Side-chain swaps in a nanobody against ymf43

The target was the ymf43 protein (A1i3orf) from Chlorellaceae: MKNFKFYEWLGGLIDADGEFYISKSGYGSIEITMHIKEIQTLYFIKSECQGKVTLRKGVNVARWRLHKQEPLIETLTKLLGNIRIAKRQIQYQKICKIYDIDYKIPHLLTYDNAWFSGFFTGKGCISINKTNFMAVISVSQKEKDILENIQYIFKGNISFDISLKIWIWQCNNFDCEYLLTYFEKNNILNPYKQAKIRGFKRFLFYKAQKYHLDPLKRKRLLHFIKKFNSIYSL

The starting nanobody, numbered sequentially along its chain, was: EVQLVESGGGLVQAGESLRLSCAASGSIFYSSYMGWYRQPPGKQREGVAAIEGFTETEYAESVKGRFAISKANAKNTVYLQMNSLRPEDTAVYYCKVLYGAESYWGQGTQVTVSS

Co-folded model of the target and the binder:
């Protein structure tokens, strides 16, 4: 992965699952918290920009934290233009000011930018409904604006869950083909979601051959869906 | 198939505590958003607590400081710890999860708080 693509991707993951912190003593840090089964993603980040990975086995959580000043300033500088979630932008502006980094507003999100693959690494969901044979790729976010930008690039639909007060972007079945091409060029860097993307593509192949409509082939398709759902077995 | 099962309800006296559990099918536990809701007698269902990921929590004003939502480490379970219970907390409590683009409700568990 080219170095600037890594920081586009990292910006997306920080927007999804990360935080910029300032201690009471005025020192900054970046943290990303993920499930312990996703720890290889955190070790990849450590290999690229340093920091430490710690485990909280009692709560099944792994955390990457970067607070050492030199690599922190380097990472903050290379993230410029790639932090897009409003809450995260506020945090990012504050930490940039502490280290005399000239804050830049986010670049316009484009198809060629790896930000969405990083955001999807954190917040992405891939599901197949065994009852109606609908395969869905989705992200959810409290802020509608970023989902409208995603919709502009990838199409799909936006909905709102009133009780959870959250916006949902999704694409269904073959409508996801443009996004699937994007993920071939912009790797998700999460083994479980990569496996689910491969399974999603195979499901579309079976659906194109009408497996869901033939009683015998439908049984084989249902077995495949059961296996697909076990990829995230926790 | 998405399935949610609540448990831990019961009859308690004011000031006591209960812990509700919501067991979710495998991959559902990693959905971005899960929450607890309640329906008091004769009233509409209302939000109580929500959790995003493992650490981002929100609470209704009426329960802040008394209730805590958390996710269990090993059992695909979301908990609602309810302390300092009051008669007005009497309700059927439901858990809800967003999985993919759809949300799912549990069947509910009764909590009754007597004076």
């Amino acid at each position: 992965m080219k170095n600037f693509k890594f920081y586009e991707w990292l910006g997306g993951l920080i927007d999804a699952d990360g935080e910029f912190y300032i201690s009471k003593s005025g020192y900054g840090s970046i943290e990303i918290t993920m499930h312990i089964k996703e720890i290889q993603t955190l070790y990849f980040i450590k290999s690229e920009c340093q920091g430490k990975v710690t485990l909280r086995k009692g709560v099944n959580v792994a955390r990457w934290r970067l607070h050492k000043q030199e690599p922190l300033i380097e990472t903050l500088t290379k993230l410029l233009g790639n932090i897009r979630i409003a809450k995260r932008q506020i945090q990012y502006q504050k930490i940039c000011k502490i280290y005399d980094i000239d804050y830049k507003i986010p670049h316009l999100l484009t198809y060629d930018n790896a930000w969405f693959s990083g955001f999807f690494t954190g917040k992405g969901c891939i599901s197949i409904n065994k009852t109606n044979f609908m395969a869905v790729i989705s992200v959810s976010q409290k802020e509608k604006d970023i989902l409208e930008n995603i919709q502009y690039i990838f199409k799909g639909n936006i909905s709102f869950d009133i009780s959870l007060k959250i916006w949902i972007w999704q694409c269904n079945n073959f409508d996801c083909e443009y996004l699937l091409t994007y993920f071939e060029k912009n790797n998700i860097l999460n083994p479980y979601k990569q496996a689910k993307i491969r399974g999603f593509k195979r499901f579309l192949f079976y659906k194109a051959q009408k497996y869901h409509l033939d009683p015998l082939k439908r049984k084989r398709l249902l077995h495949f869906i059961k296996k697909f759902n076990s990829i995230y077995s926790l | 198939e998405v399935q949610l099962v609540e448990s831990g309800g019961g009859l308690v006296q004011a000031g006591e505590s209960l812990r509700l559990s919501c067991a979710a099918s495998g991959s559902i536990f990693y959905s971005s958003y899960m929450g607890w809701y309640r329906q008091p007698p004769g009233k509409q269902r209302e939000g109580v607590a929500a959790i995003e990921g493992f650490t981002e929590t929100e609470y209704a004003e009426s329960v802040k400081g008394r209730f805590a939502i958390s996710k269990a480490n090993a059992k695909n379970t979301v908990y609602l710890q309810m302390n300092s219970l009051r008669p007005e907390d009497t309700a059927v409590y439901y858990c809800k999860v967003l999985y993919g683009a759809e949300s799912y409700w549990g069947q509910g568990t009764q909590v009754t708080v007597s004076s």

All structures and binding outcomes below were predicted by computation, and none was measured.

(1) The first mutant combined Y to M at position 30 (CDR1) with L to K at position 98 and G to S at position 100 (CDR3). It ranked far lower than the start, which remained the working design. Originally, Y30 hydrogen-bonded to target H35 and L98 lay against target L164 and I168. Lysine may have suited that hydrophobic patch poorly, but the mutant could not be placed reliably.

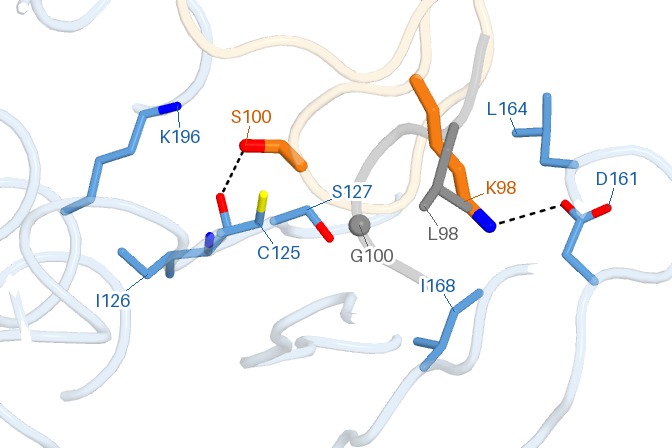
The swaps L to K at position 98 and G to S at position 100, with old side chains gray, new ones orange, and target residues including C125, L164 and I168 blue. Only one of the repeated predictions is pictured each time, with dashes for its possible hydrogen bonds; the text counts only contacts that most of the models share.

(2) Swapping S to D at position 27, Y to F at position 30, L to G at position 98 and Y to N at position 99 was predicted to be severely damaging. No dependable complex emerged. Removing the side chains that met target I168 and L164 (L98) and C125 (Y99) may have cost hydrophobic contact.

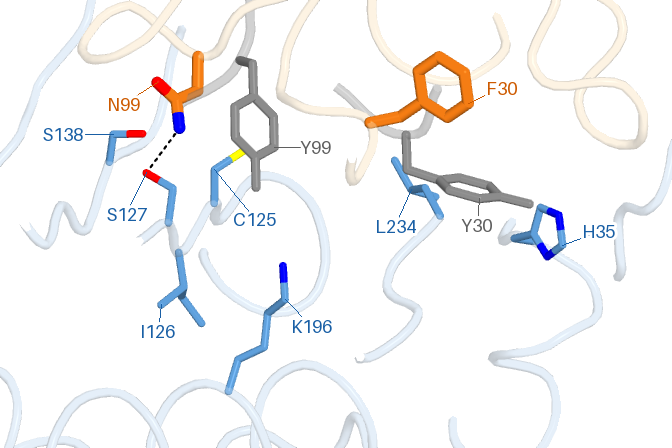
Y to F at position 30 and Y to N at position 99, with target H35 and C125.

(3) A lone swap, G to Q at position 100, came out far behind in the prediction. Glycine had grazed target C125, S127, S138 and I168. The loop as it then stood perhaps could not accommodate glutamine, although there was no reliable model to confirm this.

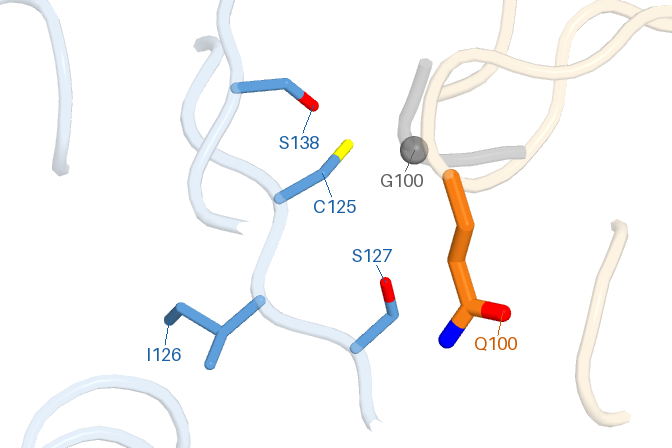
G to Q at position 100, beside target C125, S127 and S138.

(4) On its own, Y to F at position 30 was predicted to be tolerated, without displacing the working design. Losing the hydroxyl removed the hydrogen bond to target H35, but the ring still rested there and also reached target Y232 and L234.

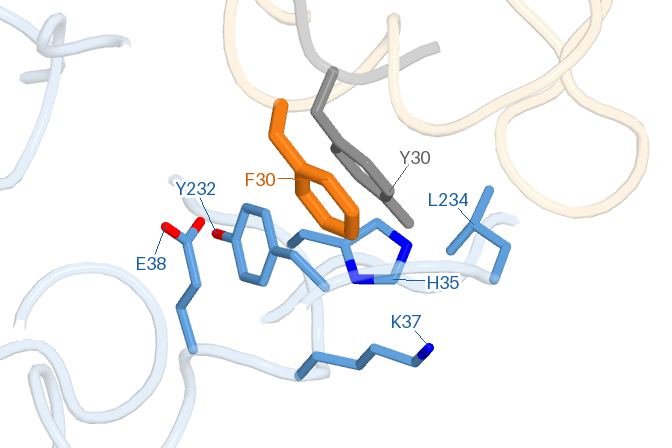
Y to F at position 30, near target H35, Y232 and L234.

(5) The CDR1 swap F to I at position 29 left the ranking essentially unchanged and was not kept. Neither side chain engaged the target consistently. Elsewhere, Y30 gained a hydrogen bond to target E38, while Y33 lost contact with target L164.

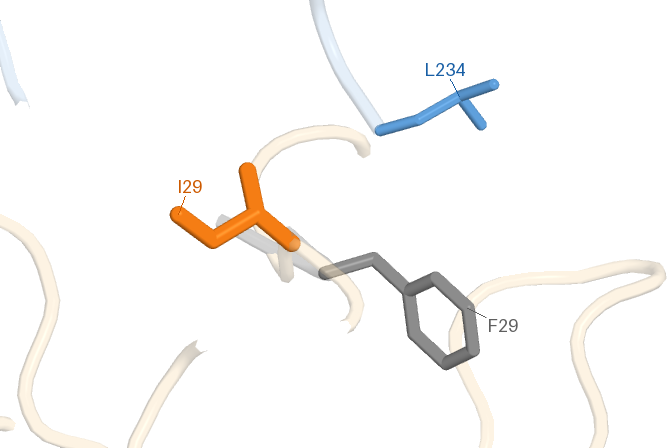
F to I at position 29, with target L234.

(6) With Y to I at position 30, the mutant ranked about level with the working design and was set aside. Isoleucine made no lasting target contact, suggesting that tyrosine's interactions with target H35 were dispensable.

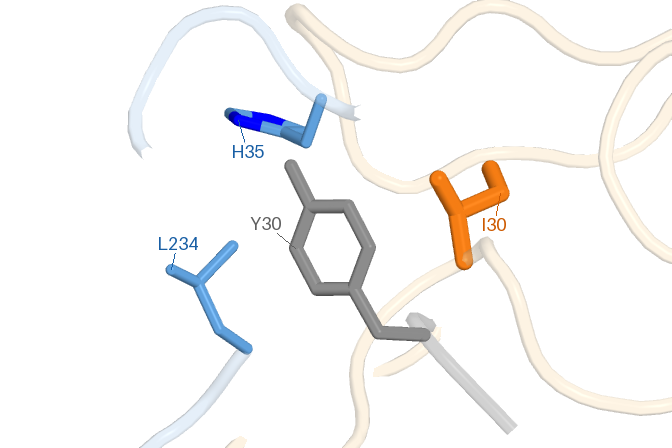
Y to I at position 30, with target H35 and L234.

(7) Together, Y to K at position 30, Y to A at position 33 and Y to K at position 99 were predicted to be roughly neutral and were not adopted. The nanobody shifted, and K30 formed salt bridges with target D17 and E38. Losses may have offset these: A33 retained target L164 but not S140 or I166, K99 only skimmed target C125, and E52 lost its salt bridge to target K123.

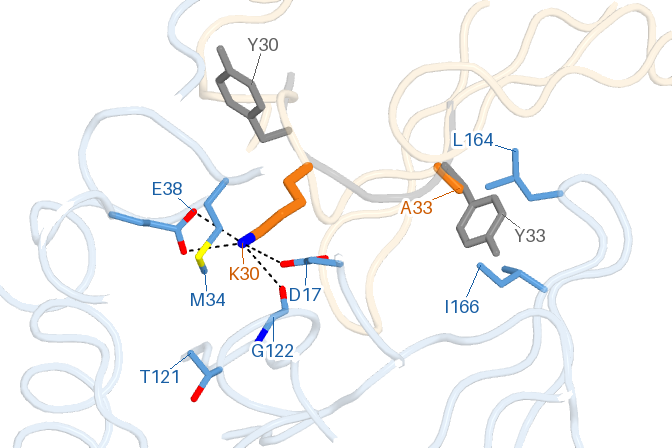
Y to K at position 30 and Y to A at position 33, with the old binder overlaid on the new pose, near target D17, E38 and L164.

(8) A mutant carrying Y to F at position 30, S to A at position 31 and E to R at position 56 ranked higher and became the working design. In CDR2, E56 had paired with target K87. R56 instead formed a salt bridge with target E19 and hydrogen-bonded to the backbone of target A16 and G18. Arginine's several donors plausibly outweighed repulsion from nearby target R88 and K123, though this swap was not tested alone. F30 lay against target Y232, and position 31 remained without stable contact.

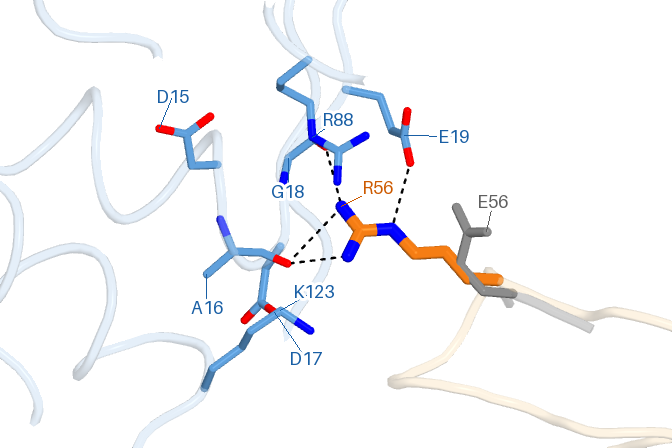
E to R at position 56, among target A16, G18, E19, R88 and K123.

(9) The single CDR1 swap S to N at position 32 was predicted to boost binding and was carried forward. Serine had brushed target S140, and the longer amide also approached target G122 and K123. These faint contacts did not clearly explain the gain.

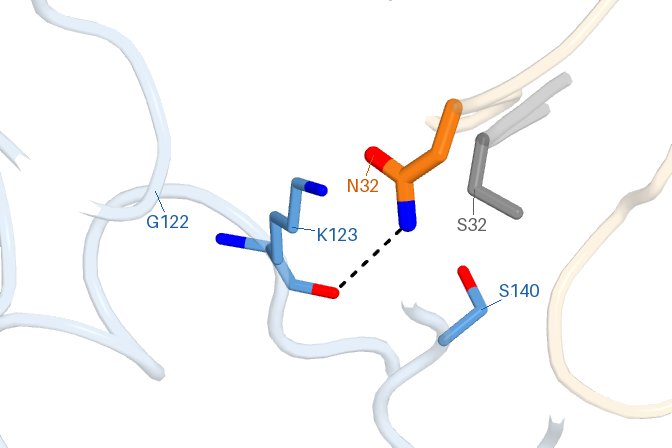
S to N at position 32, beside target G122, K123 and S140.

(10) The next mutant joined F to V at position 30, Y to L at position 99, G to Q at position 100 and A to P at position 101. It came out ahead in the prediction, and all four swaps were kept. Where glycine had made only glancing contact, Q100 hydrogen-bonded to target S138, S140 and the K123 backbone, and lay against target C125. P101 added target V136 to the existing contact with Q170, V30 traded target Y232 for H35 and L234, and L99 made no stable contact. Because glutamine alone had fared badly in mutant 3, its fit probably depended on other swaps, perhaps the loop-stiffening proline or N32.

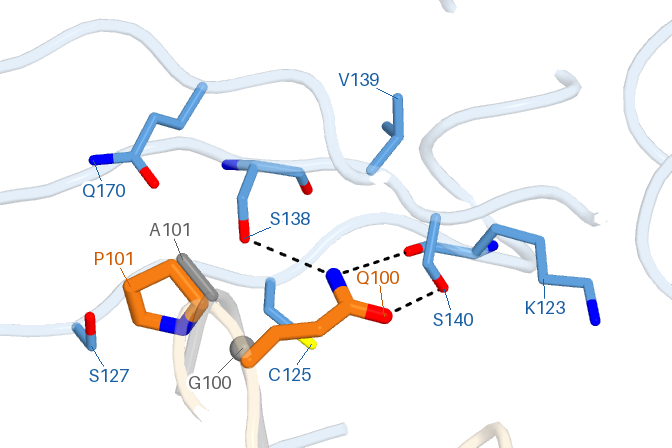
G to Q at position 100 and A to P at position 101, with target K123, S138, S140 and Q170.

(11) Four swaps, F to Y at position 29, V to Y at position 30, R to K at position 56 and E to D at position 58, were predicted to diminish binding sharply. K56 kept the salt bridge to target E19 but lacked arginine's backbone hydrogen bonds, and the shorter D58 no longer reached target K142. Preserving charge was apparently insufficient, although CDR1 changed too: Y29 stayed on target H35, but Y30 met target Y232 and N32 lost its hold on target K123.

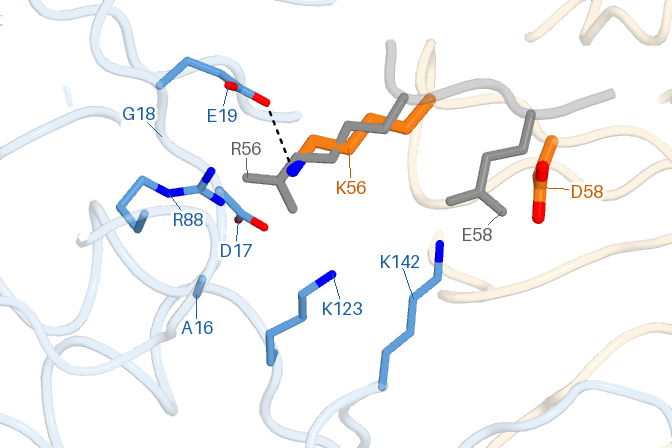
R to K at position 56 and E to D at position 58, with target A16, G18, E19 and K142.

(12) The mutant with F to V at position 29, F to L at position 54 and P to L at position 101 ranked much worse and gave no trustworthy complex. In the working design, F29 touched target H35, F54 covered target T33, M34, H35 and V61, and P101 met target V136 and Q170. Losing either broad ring, or proline's rigidity, could have contributed.

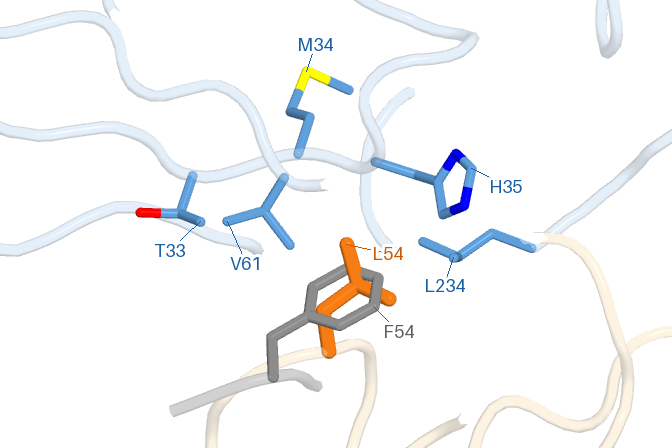
F to L at position 54, near target T33, M34, H35 and V61.

(13) Combining Y to T at position 33, E to K at position 52 and Q to I at position 100 was predicted to be highly damaging, and the mutant's placement was uncertain. E52 had bridged target K123 and K142, where lysine would probably be repelled. Threonine lacked the reach of Y33 toward target K123, and isoleucine could not supply side-chain hydrogen bonds.

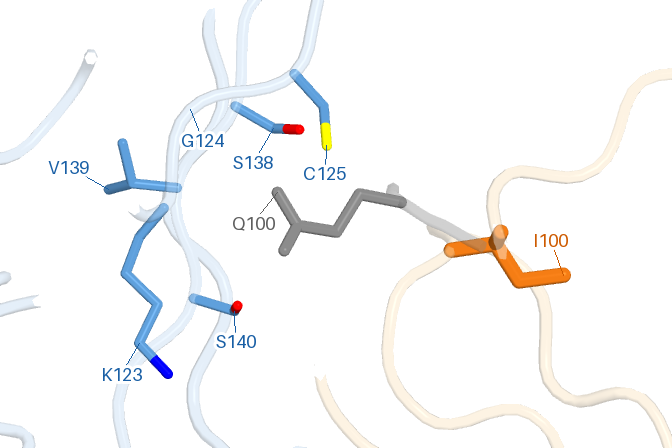
Q to I at position 100, with the mutant overlaid on the earlier pose, near target K123, S138 and S140.

(14) Swapping V to G at position 30, M to V at position 34 and Q to G at position 100 put the mutant far behind in the prediction. G100 lost glutamine's hydrogen bonds, and G30 gave up target H35 and L234, whereas binder M34 had scarcely reached the target. The nanobody shifted, and N32 and Y33 lost their hydrogen bonds to target K123, suggesting that these polar contacts supported one another.

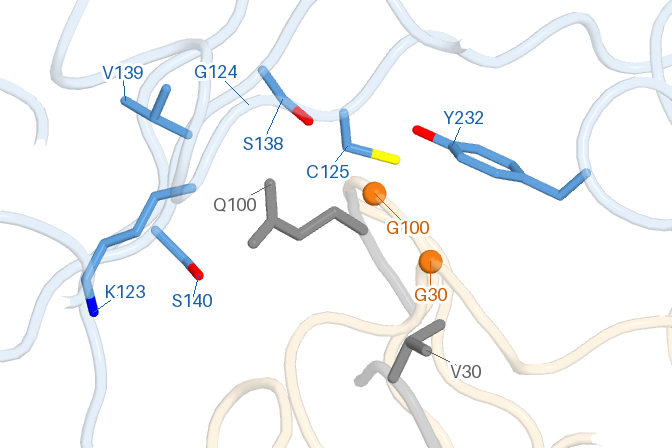
Q to G at position 100 and V to G at position 30, with target K123, C125, S138 and S140.

The best design was mutant 10, which included the swaps from mutants 8 and 9 and ranked far higher than the start: EVQLVESGGGLVQAGESLRLSCAASGSIFVANYMGWYRQPPGKQREGVAAIEGFTRTEYAESVKGRFAISKANAKNTVYLQMNSLRPEDTAVYYCKVLLQPESYWGQGTQVTVSS

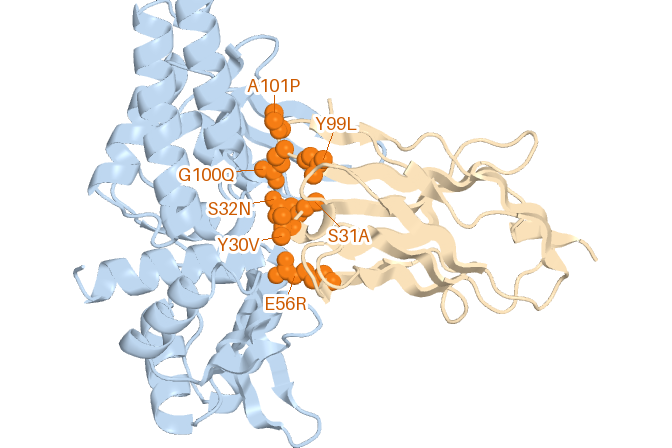
The whole final complex, with the target pale blue, the binder pale orange and side chains that differ from the start as orange spheres.

Overall, the predictions favored a hydrogen-bond network around target K123, S138 and S140, supplied by the binder's amides N32 and Q100 and by Y33. Glutamine was favored only alongside other swaps, including P101. The preferred charges were arginine at position 56 for target E19 and the adjacent backbone, glutamates at 52 and 58 for target K123 and K142, and lysine at 96 for target D161. Nonpolar contact came from F54 near target H35 and V61, L98 on target I168 and P101 on target V136, while framework Y37 and W105 met target S163. Position 30 accepted varied side chains. The predictions argued against shortening residues 56 and 58, reversing the charge at 52, removing the ring at 54, placing lysine or glycine at 98, or replacing an established Q100, although each of these was tested only in combination.